# Nanobody designs against a peptidoglycan-associated lipoprotein

A lone tryptophan, sharing a helix with two tyrosines, marks the site examined here on the peptidoglycan-associated lipoprotein of a Rhodospirillaceae bacterium. The binder was a 114-residue nanobody, numbered sequentially rather than by an antibody scheme. Every structure and outcome below came from computer prediction, and none was measured.

Target sequence: MTRVLFGLTTAAFVLSACQTTPSQNDDVSGLGDADSELITGALSTGDIDGLALDRPVPTLEWVSYAYGDRVLFDSDSAGLTTEGQEIVRGWADWMKMFPDIVVRIEGHCDERGTREYNLALGEKRATAVRNLLIALGVAPHRIAVVSYGKERPVVAGHTAESWSENRRGVLTLI

Starting nanobody: QVQLVESGGGLVQAEGSLRLSCLVSGDIYGLNNMGWYRQAPGKQREFVARIKVLTPNIYADSVRGRFTISKDNSKKTLYLQMGSLQPEDTAVYYCRLLRRVSYWGQGTQVTVSS

This is the structural model for those sequences.
Amino acid sequence: MTRVLFGLTTAAFVLSACQTTPSQNDDVSGLGDADSELITGALSTGDIDGLALDRPVPTLEWVSYAYGDRVLFDSDSAGLTTEGQEIVRGWADWMKMFPDIVVRIEGHCDERGTREYNLALGEKRATAVRNLLIALGVAPHRIAVVSYGKERPVVAGHTAESWSENRRGVLTLI
Amino acid sequence: QVQLVESGGGLVQAEGSLRLSCLVSGDIYGLNNMGWYRQAPGKQREFVARIKVLTPNIYADSVRGRFTISKDNSKKTLYLQMGSLQPEDTAVYYCRLLRRVSYWGQGTQVTVSS
């Protein structure tokens, strides 16, 4: 049988996003405002980070842009939240694309408690991330862990907001 | 300096719809690593949705299929389309940008009457 004659009404309108998929219509509306000069500018640093989102590369900058470089933990917990699990899934997907990448997961805590307690808690946090990466198919030798306890705050201060930012597992490259 | 401003909240009947907006101002690298959170009266703030770059967006189980997160990079705006709203969705909704530290908006109230 010859061709199906369906290529009419959807292609009959103006080309106001003709090269985009339906799942990306929101991004297309922003792109529809661009001229030919923006094609060159869209690949530079600006509203779009200048990284090629559809071209993964084995760099910390790229994975941080695509998925983030850290997960946060609740007080006195080493359990990964739903959001944390999804971030770690992104890291696993990325590491499977690039088999030579070896990562180190840094475990960190807020200031409350002893140094020894927080060293152990940071270790549990980093290990929780490592265990999930392994469960998602990343080879164990590709994942190192280290705990900094409370010694490396990212936000100084004695507020709940400072503490929430400091309770973290941070992705780094070896 | 980064600022996040939510809008679009209000009172709505059950089964109704709302669209929340989060306008991001300041020097940022795009609308990646952003999401929506909510806090109901007497409860802890909980995750709602996260925008993803290369994979499907992430949703809490309680909102999957009813809420849609999206973005418009040119307007520096993150959206949450909320459909089939229920009284249990009543909360203050916050947008969040996670970089080295989190940036939070002040929140917008959503109230769903039965």
């Amino acid at each position: 049988m010859t061709r199906v004659l369906f290529g009419l009404t959807t292609a009959a309108f103006v080309l106001s996003a003709c090269q985009t998929t339906p799942s990306q219509n929101d991004d297309v509306s922003g792109l529809g405002d661009a001229d030919s000069e923006l094609i060159t500018g869209a690949l530079s640093t600006g509203d779009i980070d200048g990284l090629a989102l559809d071209r993964p590369v084995p760099t910390l900058e790229w994975v941080s842009y695509a998925y983030g470089d850290r997960v946060l933990f609740d007080s006195d917990s080493a359990g990964l939240t739903t959001e944390g699990q999804e971030i770690v899934r992104g890291w696993a997907d990325w590491m499977k694309m690039f088999p030579d990448i070896v990562v180190r997961i840094e475990g960190h805590c807020d200031e409350r408690g002893t140094r020894e307690y927080n060293l152990a808690l940071g270790e549990k946090r980093a290990t929780a991330v490592r265990n999930l990466l392994i469960a998602l198919g990343v080879a164990p030798h590709r994942i190192a862990v280290v705990s900094y306890g409370k010694e490396r705050p990212v936000v100084a201060g004695h507020t709940a907001e400072s503490w929430s930012e400091n309770r973290r597992g941070v992705l780094t490259l070896i | 300096q980064v600022q996040l401003v939510e809008s679009g909240g209000g009172l709505v009947q059950a089964e109704g719809s709302l669209r929340l907006s989060c306008l991001v101002s300041g020097d940022i690298y795009g609308l990646n690593n952003m999401g929506w959170y909510r806090q109901a009266p007497g409860k802890q703030r909980e995750f709602v949705a996260r925008i993803k770059v290369l994979t499907p967006n992430i949703y809490a189980d309680s909102v999957r299929g009813r809420f849609t997160i999206s973005k418009d990079n040119s307007k520096k705006t993150l959206y949450l389309q909320m459909g089939s709203l229920q009284p249990e969705d009543t909360a203050v909704y916050y947008c969040r940008l996670l970089r080295r530290v989190s940036y939070w908006g002040q929140g917008t109230q959503v109230t769903v009457s039965s």

Each design was made from the best one so far, the incumbent, and compared with it. Substitutions always refer to the nanobody.

## 1. Leu98 to Gln

Leu98 in CDR3 was changed to Gln. The starting nanobody had no reliable pose, so the leucine had no known partners. The design scored far above the start and became the incumbent. Gln98 only grazed the target's Arg70, Leu72 and Ile87. A polar amide may suit the neighborhood of Arg70 better, but such light contacts did not explain the size of the gain.

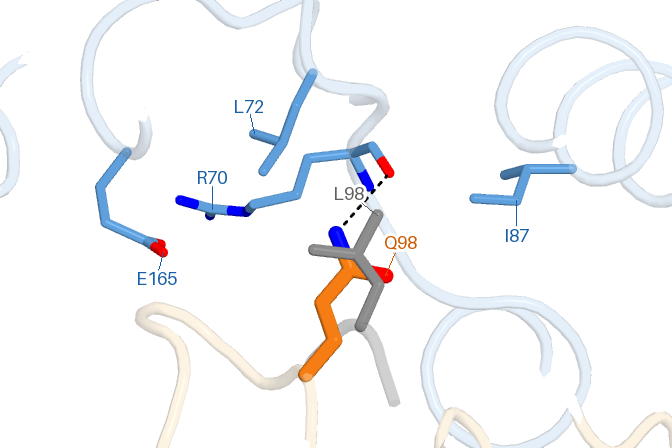
Leu98 to Gln near target Arg70, Leu72 and Ile87, with the old side chain gray, the new one orange and target residues blue. Dashes in these pictures mark polar contacts in a single prediction; the text goes by what most predictions agree on, which may be fewer bonds.

## 2. Ser102 to Ala

Ser102 in CDR3, which hydrogen-bonded to target Glu165 through both backbone and side chain, became Ala. By the model, this design was far less likely to bind, and no dependable pose remained. A methyl group may be a poor neighbor for a carboxylate, although this did not establish that the hydroxyl was essential.

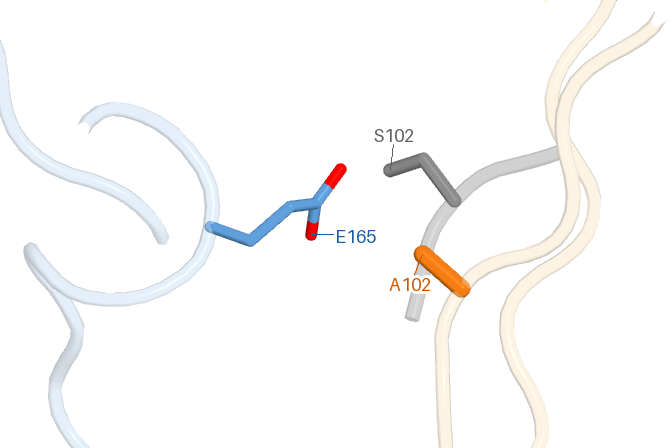
Ser102 to Ala beside target Glu165.

## 3. Tyr29 to Leu and Ile58 to Met

Tyr29 in CDR1, lying against target Ile48 and Tyr65, became Leu, while Ile58 in CDR2, against Glu86, became Met. The pair scored level with the incumbent and was not kept. In a shifted pose, Leu29 retained only Tyr65, and Met58 extended to Thr82 and Glu83. The binder's Lys52 gained a salt bridge to Glu86, but its Asn33 lost a bond to the Tyr65 backbone and its Leu54 left target Leu53. Gains and losses may have cancelled.

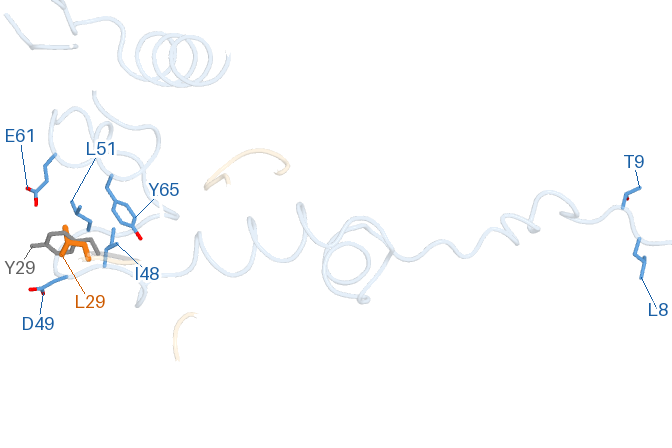
Tyr29 to Leu near target Ile48 and Tyr65.

## 4. Thr55 to Trp and Arg100 to Tyr

Thr55 in CDR2, which had no lasting target contact, became Trp. Arg100 in CDR3, which touched target Val154 and bonded to Arg70 through its own backbone, became Tyr. The result was a poorer predicted binder and was dropped. Trp55 found no steady partner, and Tyr100 reproduced the arginine's contacts. As the pose moved, the binder's Val53 reached Tyr65 and its Tyr29 lost Ile48. Neither substitution could be singled out.

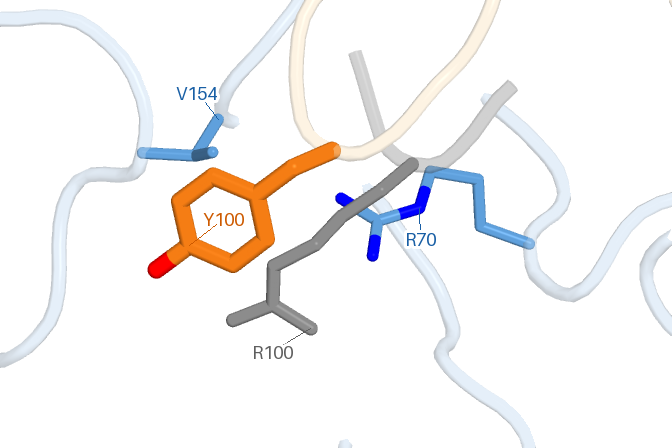
Arg100 to Tyr with target Arg70 and Val154.

## 5. Val53 to Tyr

Val53 in CDR2, resting on the target's Leu53, became Tyr. The predicted chance of binding was essentially unchanged, so the incumbent stayed. The tyrosine bonded to the Leu53 backbone and lay against Trp62, Tyr65 and Ala66. The binder's Asn32 gained a bond to Tyr65, while its Leu54 lost Leu53. The ring evidently fitted, but its added contacts brought no net benefit.

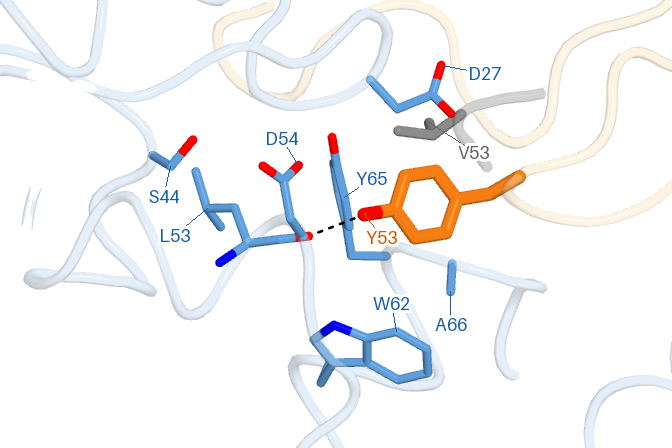
Val53 to Tyr among target Leu53, Trp62, Tyr65 and Ala66.

## 6. Asn33 to Phe and Val53 to Tyr

Asn33 in CDR1, hydrogen-bonded to the backbone of target Ser64, Tyr65 and Gly68, became Phe, and Val53, on target Leu53, again became Tyr. This design scored far below the incumbent and could not be placed reliably. Since Tyr53 alone had been neutral, Phe33 was the likely cause. A phenyl ring is bulkier than an amide and cannot replace its hydrogen bonds.

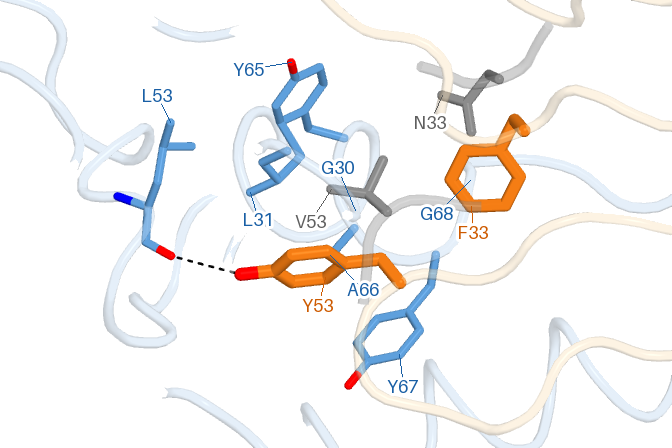
Asn33 to Phe and Val53 to Tyr near target Leu53, Tyr65 and Gly68.

## 7. Leu54 to Phe

Leu54 in CDR2, which touched target Leu53 and Trp62, became Phe. The model judged this design more likely to bind, and it became the incumbent. Phe54 settled against Trp62 and Ala66, where a flat ring probably complemented the nonpolar helix face better. The pose also adjusted: the binder's Val53 moved from Leu53 to Tyr65, Val101 gained Val154, and Asn33 gave up its bond to Tyr65.

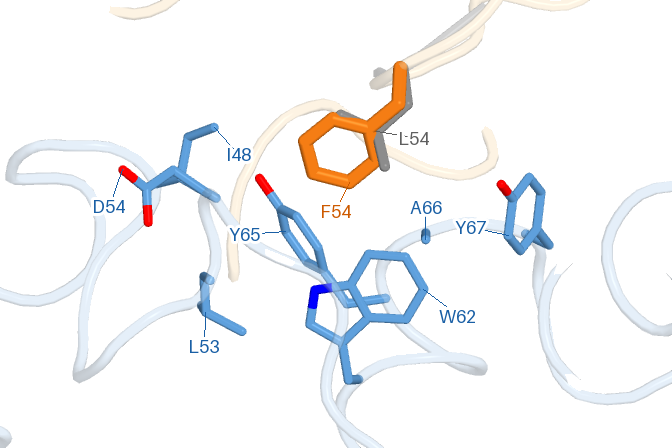
Leu54 to Phe near target Leu53, Trp62 and Ala66.

## 8. Tyr29 to Arg and Val101 to Pro

Tyr29, now against target Ser44, became Arg, and Val101 in CDR3, against Val154 and Val155, became Pro. Together they made a much poorer predicted binder, and the incumbent stood. Arg29 formed a salt bridge with Glu61 and bonded to Asp49 and Tyr65, but Pro101 kept only Val155. The binder's Arg100 lost Val154 and its backbone bond to Arg70, gaining a salt bridge to Asp69 while approaching Arg70's like charge. Proline's rigid backbone may have distorted CDR3.

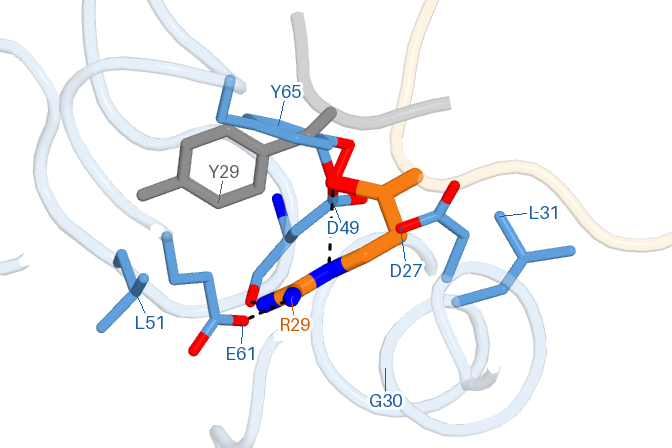
Tyr29 to Arg near target Asp49, Glu61 and Tyr65.

## 9. Val101 to Ile and Ser102 to Val

Val101, on target Val154 and Val155, became Ile, and Ser102, bonded to Glu165, became Val. Binding was far less likely by the model, which found no convincing pose. A nonpolar group beside Glu165 was a plausible cause, as with Ala102, but Ile101 was never tested alone.

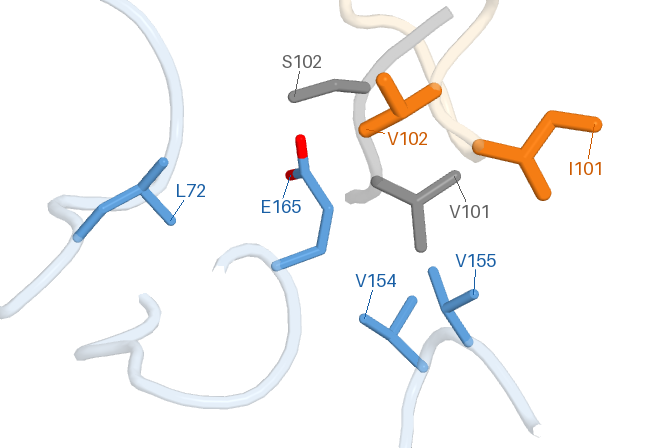
Val101 to Ile and Ser102 to Val with target Val154, Val155 and Glu165.

## 10. Tyr29 to Arg and Lys52 to Met

Tyr29, on target Ser44, again became Arg, this time with Lys52 in CDR2, which lay against Tyr67, changed to Met. The design scored above the incumbent and replaced it, carrying both substitutions forward. The pose shifted, Arg29 had no stable partner, and Met52 kept Tyr67. An uncharged chain may suit that ring better, but neither substitution was isolated. Arg29 was at least tolerable, which strengthened suspicion of Pro101 in design 8.

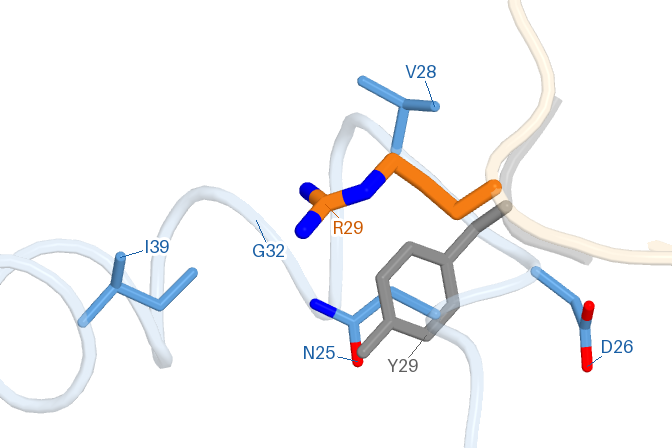
Tyr29 to Arg near target Asn25, Asp26 and Val28, with the old binder overlaid on the new pose.

## 11. Ser102 to Gly

Ser102, still bonded to target Glu165, became Gly. The design was a comparable predicted binder and was not adopted. Gly102 preserved the backbone bond, the binder's Arg96 switched its salt bridge from Glu83 to Glu165, and Gln98 packed against Arg70. The hydroxyl was thus dispensable, perhaps because glycine left room for this rearrangement where alanine did not.

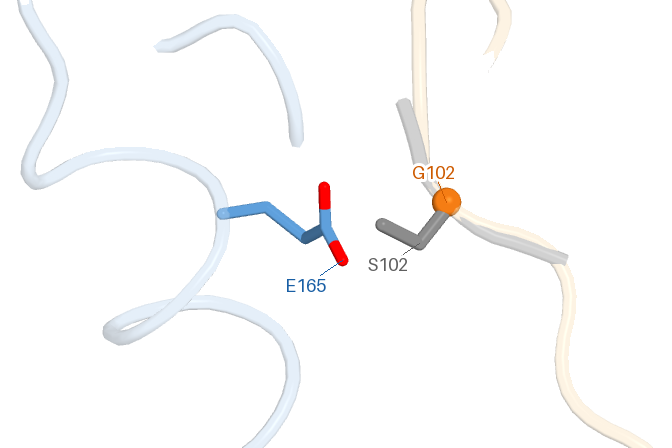
Ser102 to Gly beside target Glu165, with the old binder overlaid on the new pose.

## 12. Arg100 to Lys

Arg100, touching target Val154 and backbone-bonded to Arg70, became Lys. It scored about the same, leaving the incumbent in place. Lys100 kept the backbone bond but lost Val154, and the binder's Asn73 gained a bond to Asp49. That side-chain contact with Val154 appeared expendable.

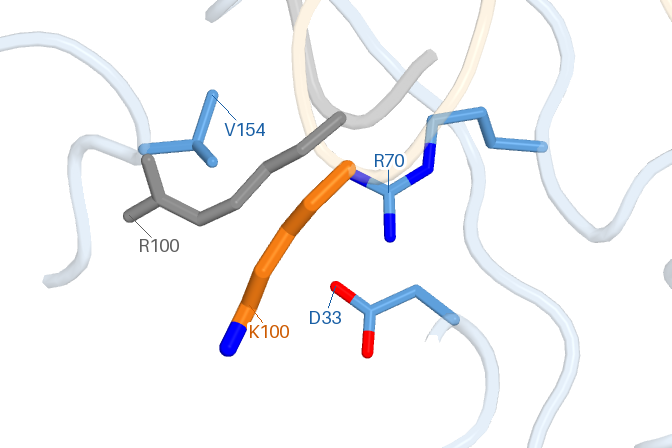
Arg100 to Lys with target Arg70 and Val154.

## 13. Asn32 to His

Asn32 in CDR1, which lay against target Tyr65 and bonded to its backbone, became His. The model found binding about as likely as before, and Asn stayed. His32 kept the packing without the bond, while the binder's Arg29 reached Gly46. Covering Tyr65 may have mattered more here than bonding to it.

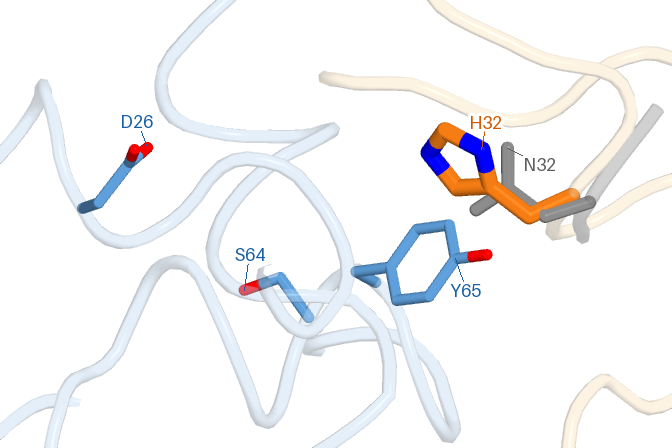
Asn32 to His beside target Ser64 and Tyr65.

## 14. Thr55 to Val

Thr55, which now touched target Tyr67, became Val. This scored on a par with the incumbent and was set aside. The similarly shaped valine kept Tyr67, suggesting that the hydroxyl contributed little. Elsewhere the binder's Arg29 paired with Glu61, and its Arg100 neared the like-charged Arg70.

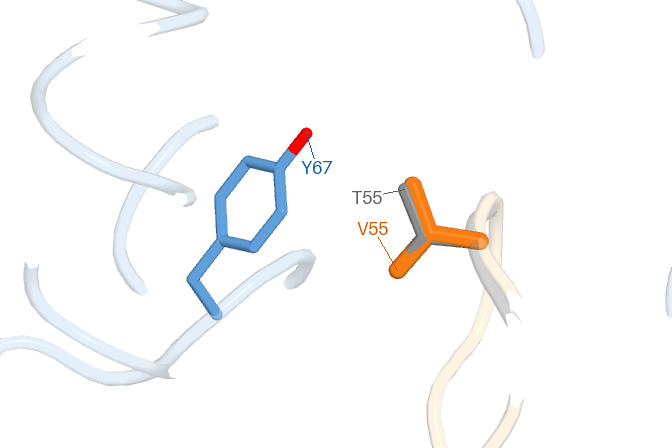
Thr55 to Val against target Tyr67, with the old binder overlaid on the new pose.

## 15. Ser102 to His

Ser102, with its hydrogen bonds to target Glu165, became His. A far poorer predicted binder resulted, so Ser remained. His102 touched Glu165 without bonding to it, and the binder's Met52 lost Tyr67 as the pose shifted. The ring probably held the backbone away from the carboxylate, a close approach that serine and glycine both allowed.

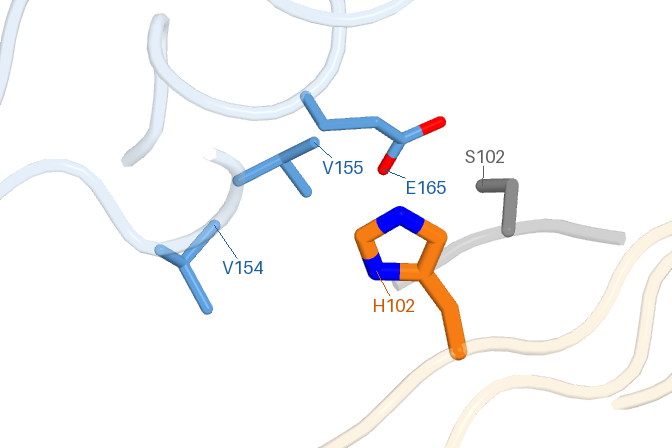
Ser102 to His near target Val154, Val155 and Glu165.

## 16. Arg50 to Trp

Arg50 in CDR2 became Trp. The arginine had formed a salt bridge with target Glu83, bonded to the Tyr67 backbone and rested against Ile87. The design fell far below the incumbent and had no trustworthy pose. A rigid, neutral indole presumably could not replace the arginine's charge and reach.

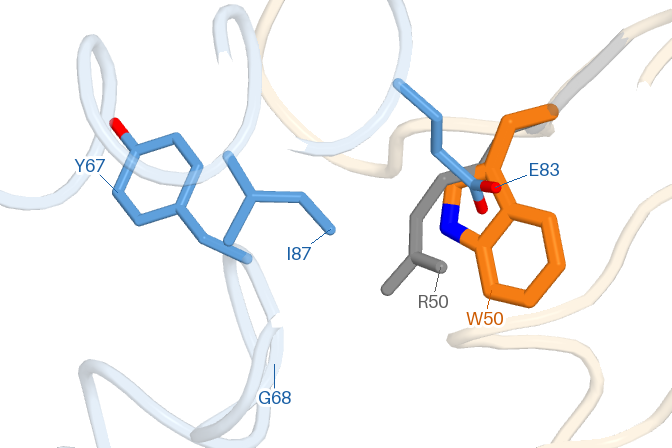
Arg50 to Trp near target Tyr67, Glu83 and Ile87, with the variant overlaid on the earlier design's pose.

## What the target wants

Design 10 was the best overall, combining Tyr29 to Arg, Lys52 to Met, Leu54 to Phe and Leu98 to Gln. It scored far above the start and had a confidently predicted interface.

Final nanobody: QVQLVESGGGLVQAEGSLRLSCLVSGDIRGLNNMGWYRQAPGKQREFVARIMVFTPNIYADSVRGRFTISKDNSKKTLYLQMGSLQPEDTAVYYCRLQRRVSYWGQGTQVTVSS

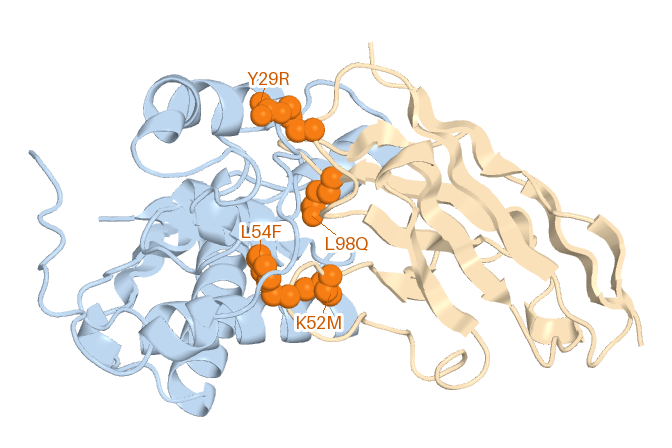
The whole final complex, with the target pale blue, the binder pale orange and side chains that differ from the start as orange spheres.

The predictions favored nonpolar cover for the target's Trp62 to Tyr67 stretch, with an aromatic ring at binder position 54, supported by Val53 and Met52. They favored a small amide at 33 for the adjoining backbone, and Arg50 facing target Glu83, which the binder's Tyr37, Phe47 and Arg96 also contacted. In CDR3, they favored Gln over Leu at 98, a backbone bond from 100 to Arg70, Val101 against Val154 and Val155, and Ser or Gly at 102 bonding to Glu165.

The predictions argued against large rings at 33 and 50, against Ala or His at 102 and, less certainly, against Val102 and Pro101. Positions 29, 32, 53, 55 and 58 tolerated some change, but extra contacts alone did not make a better predicted binder.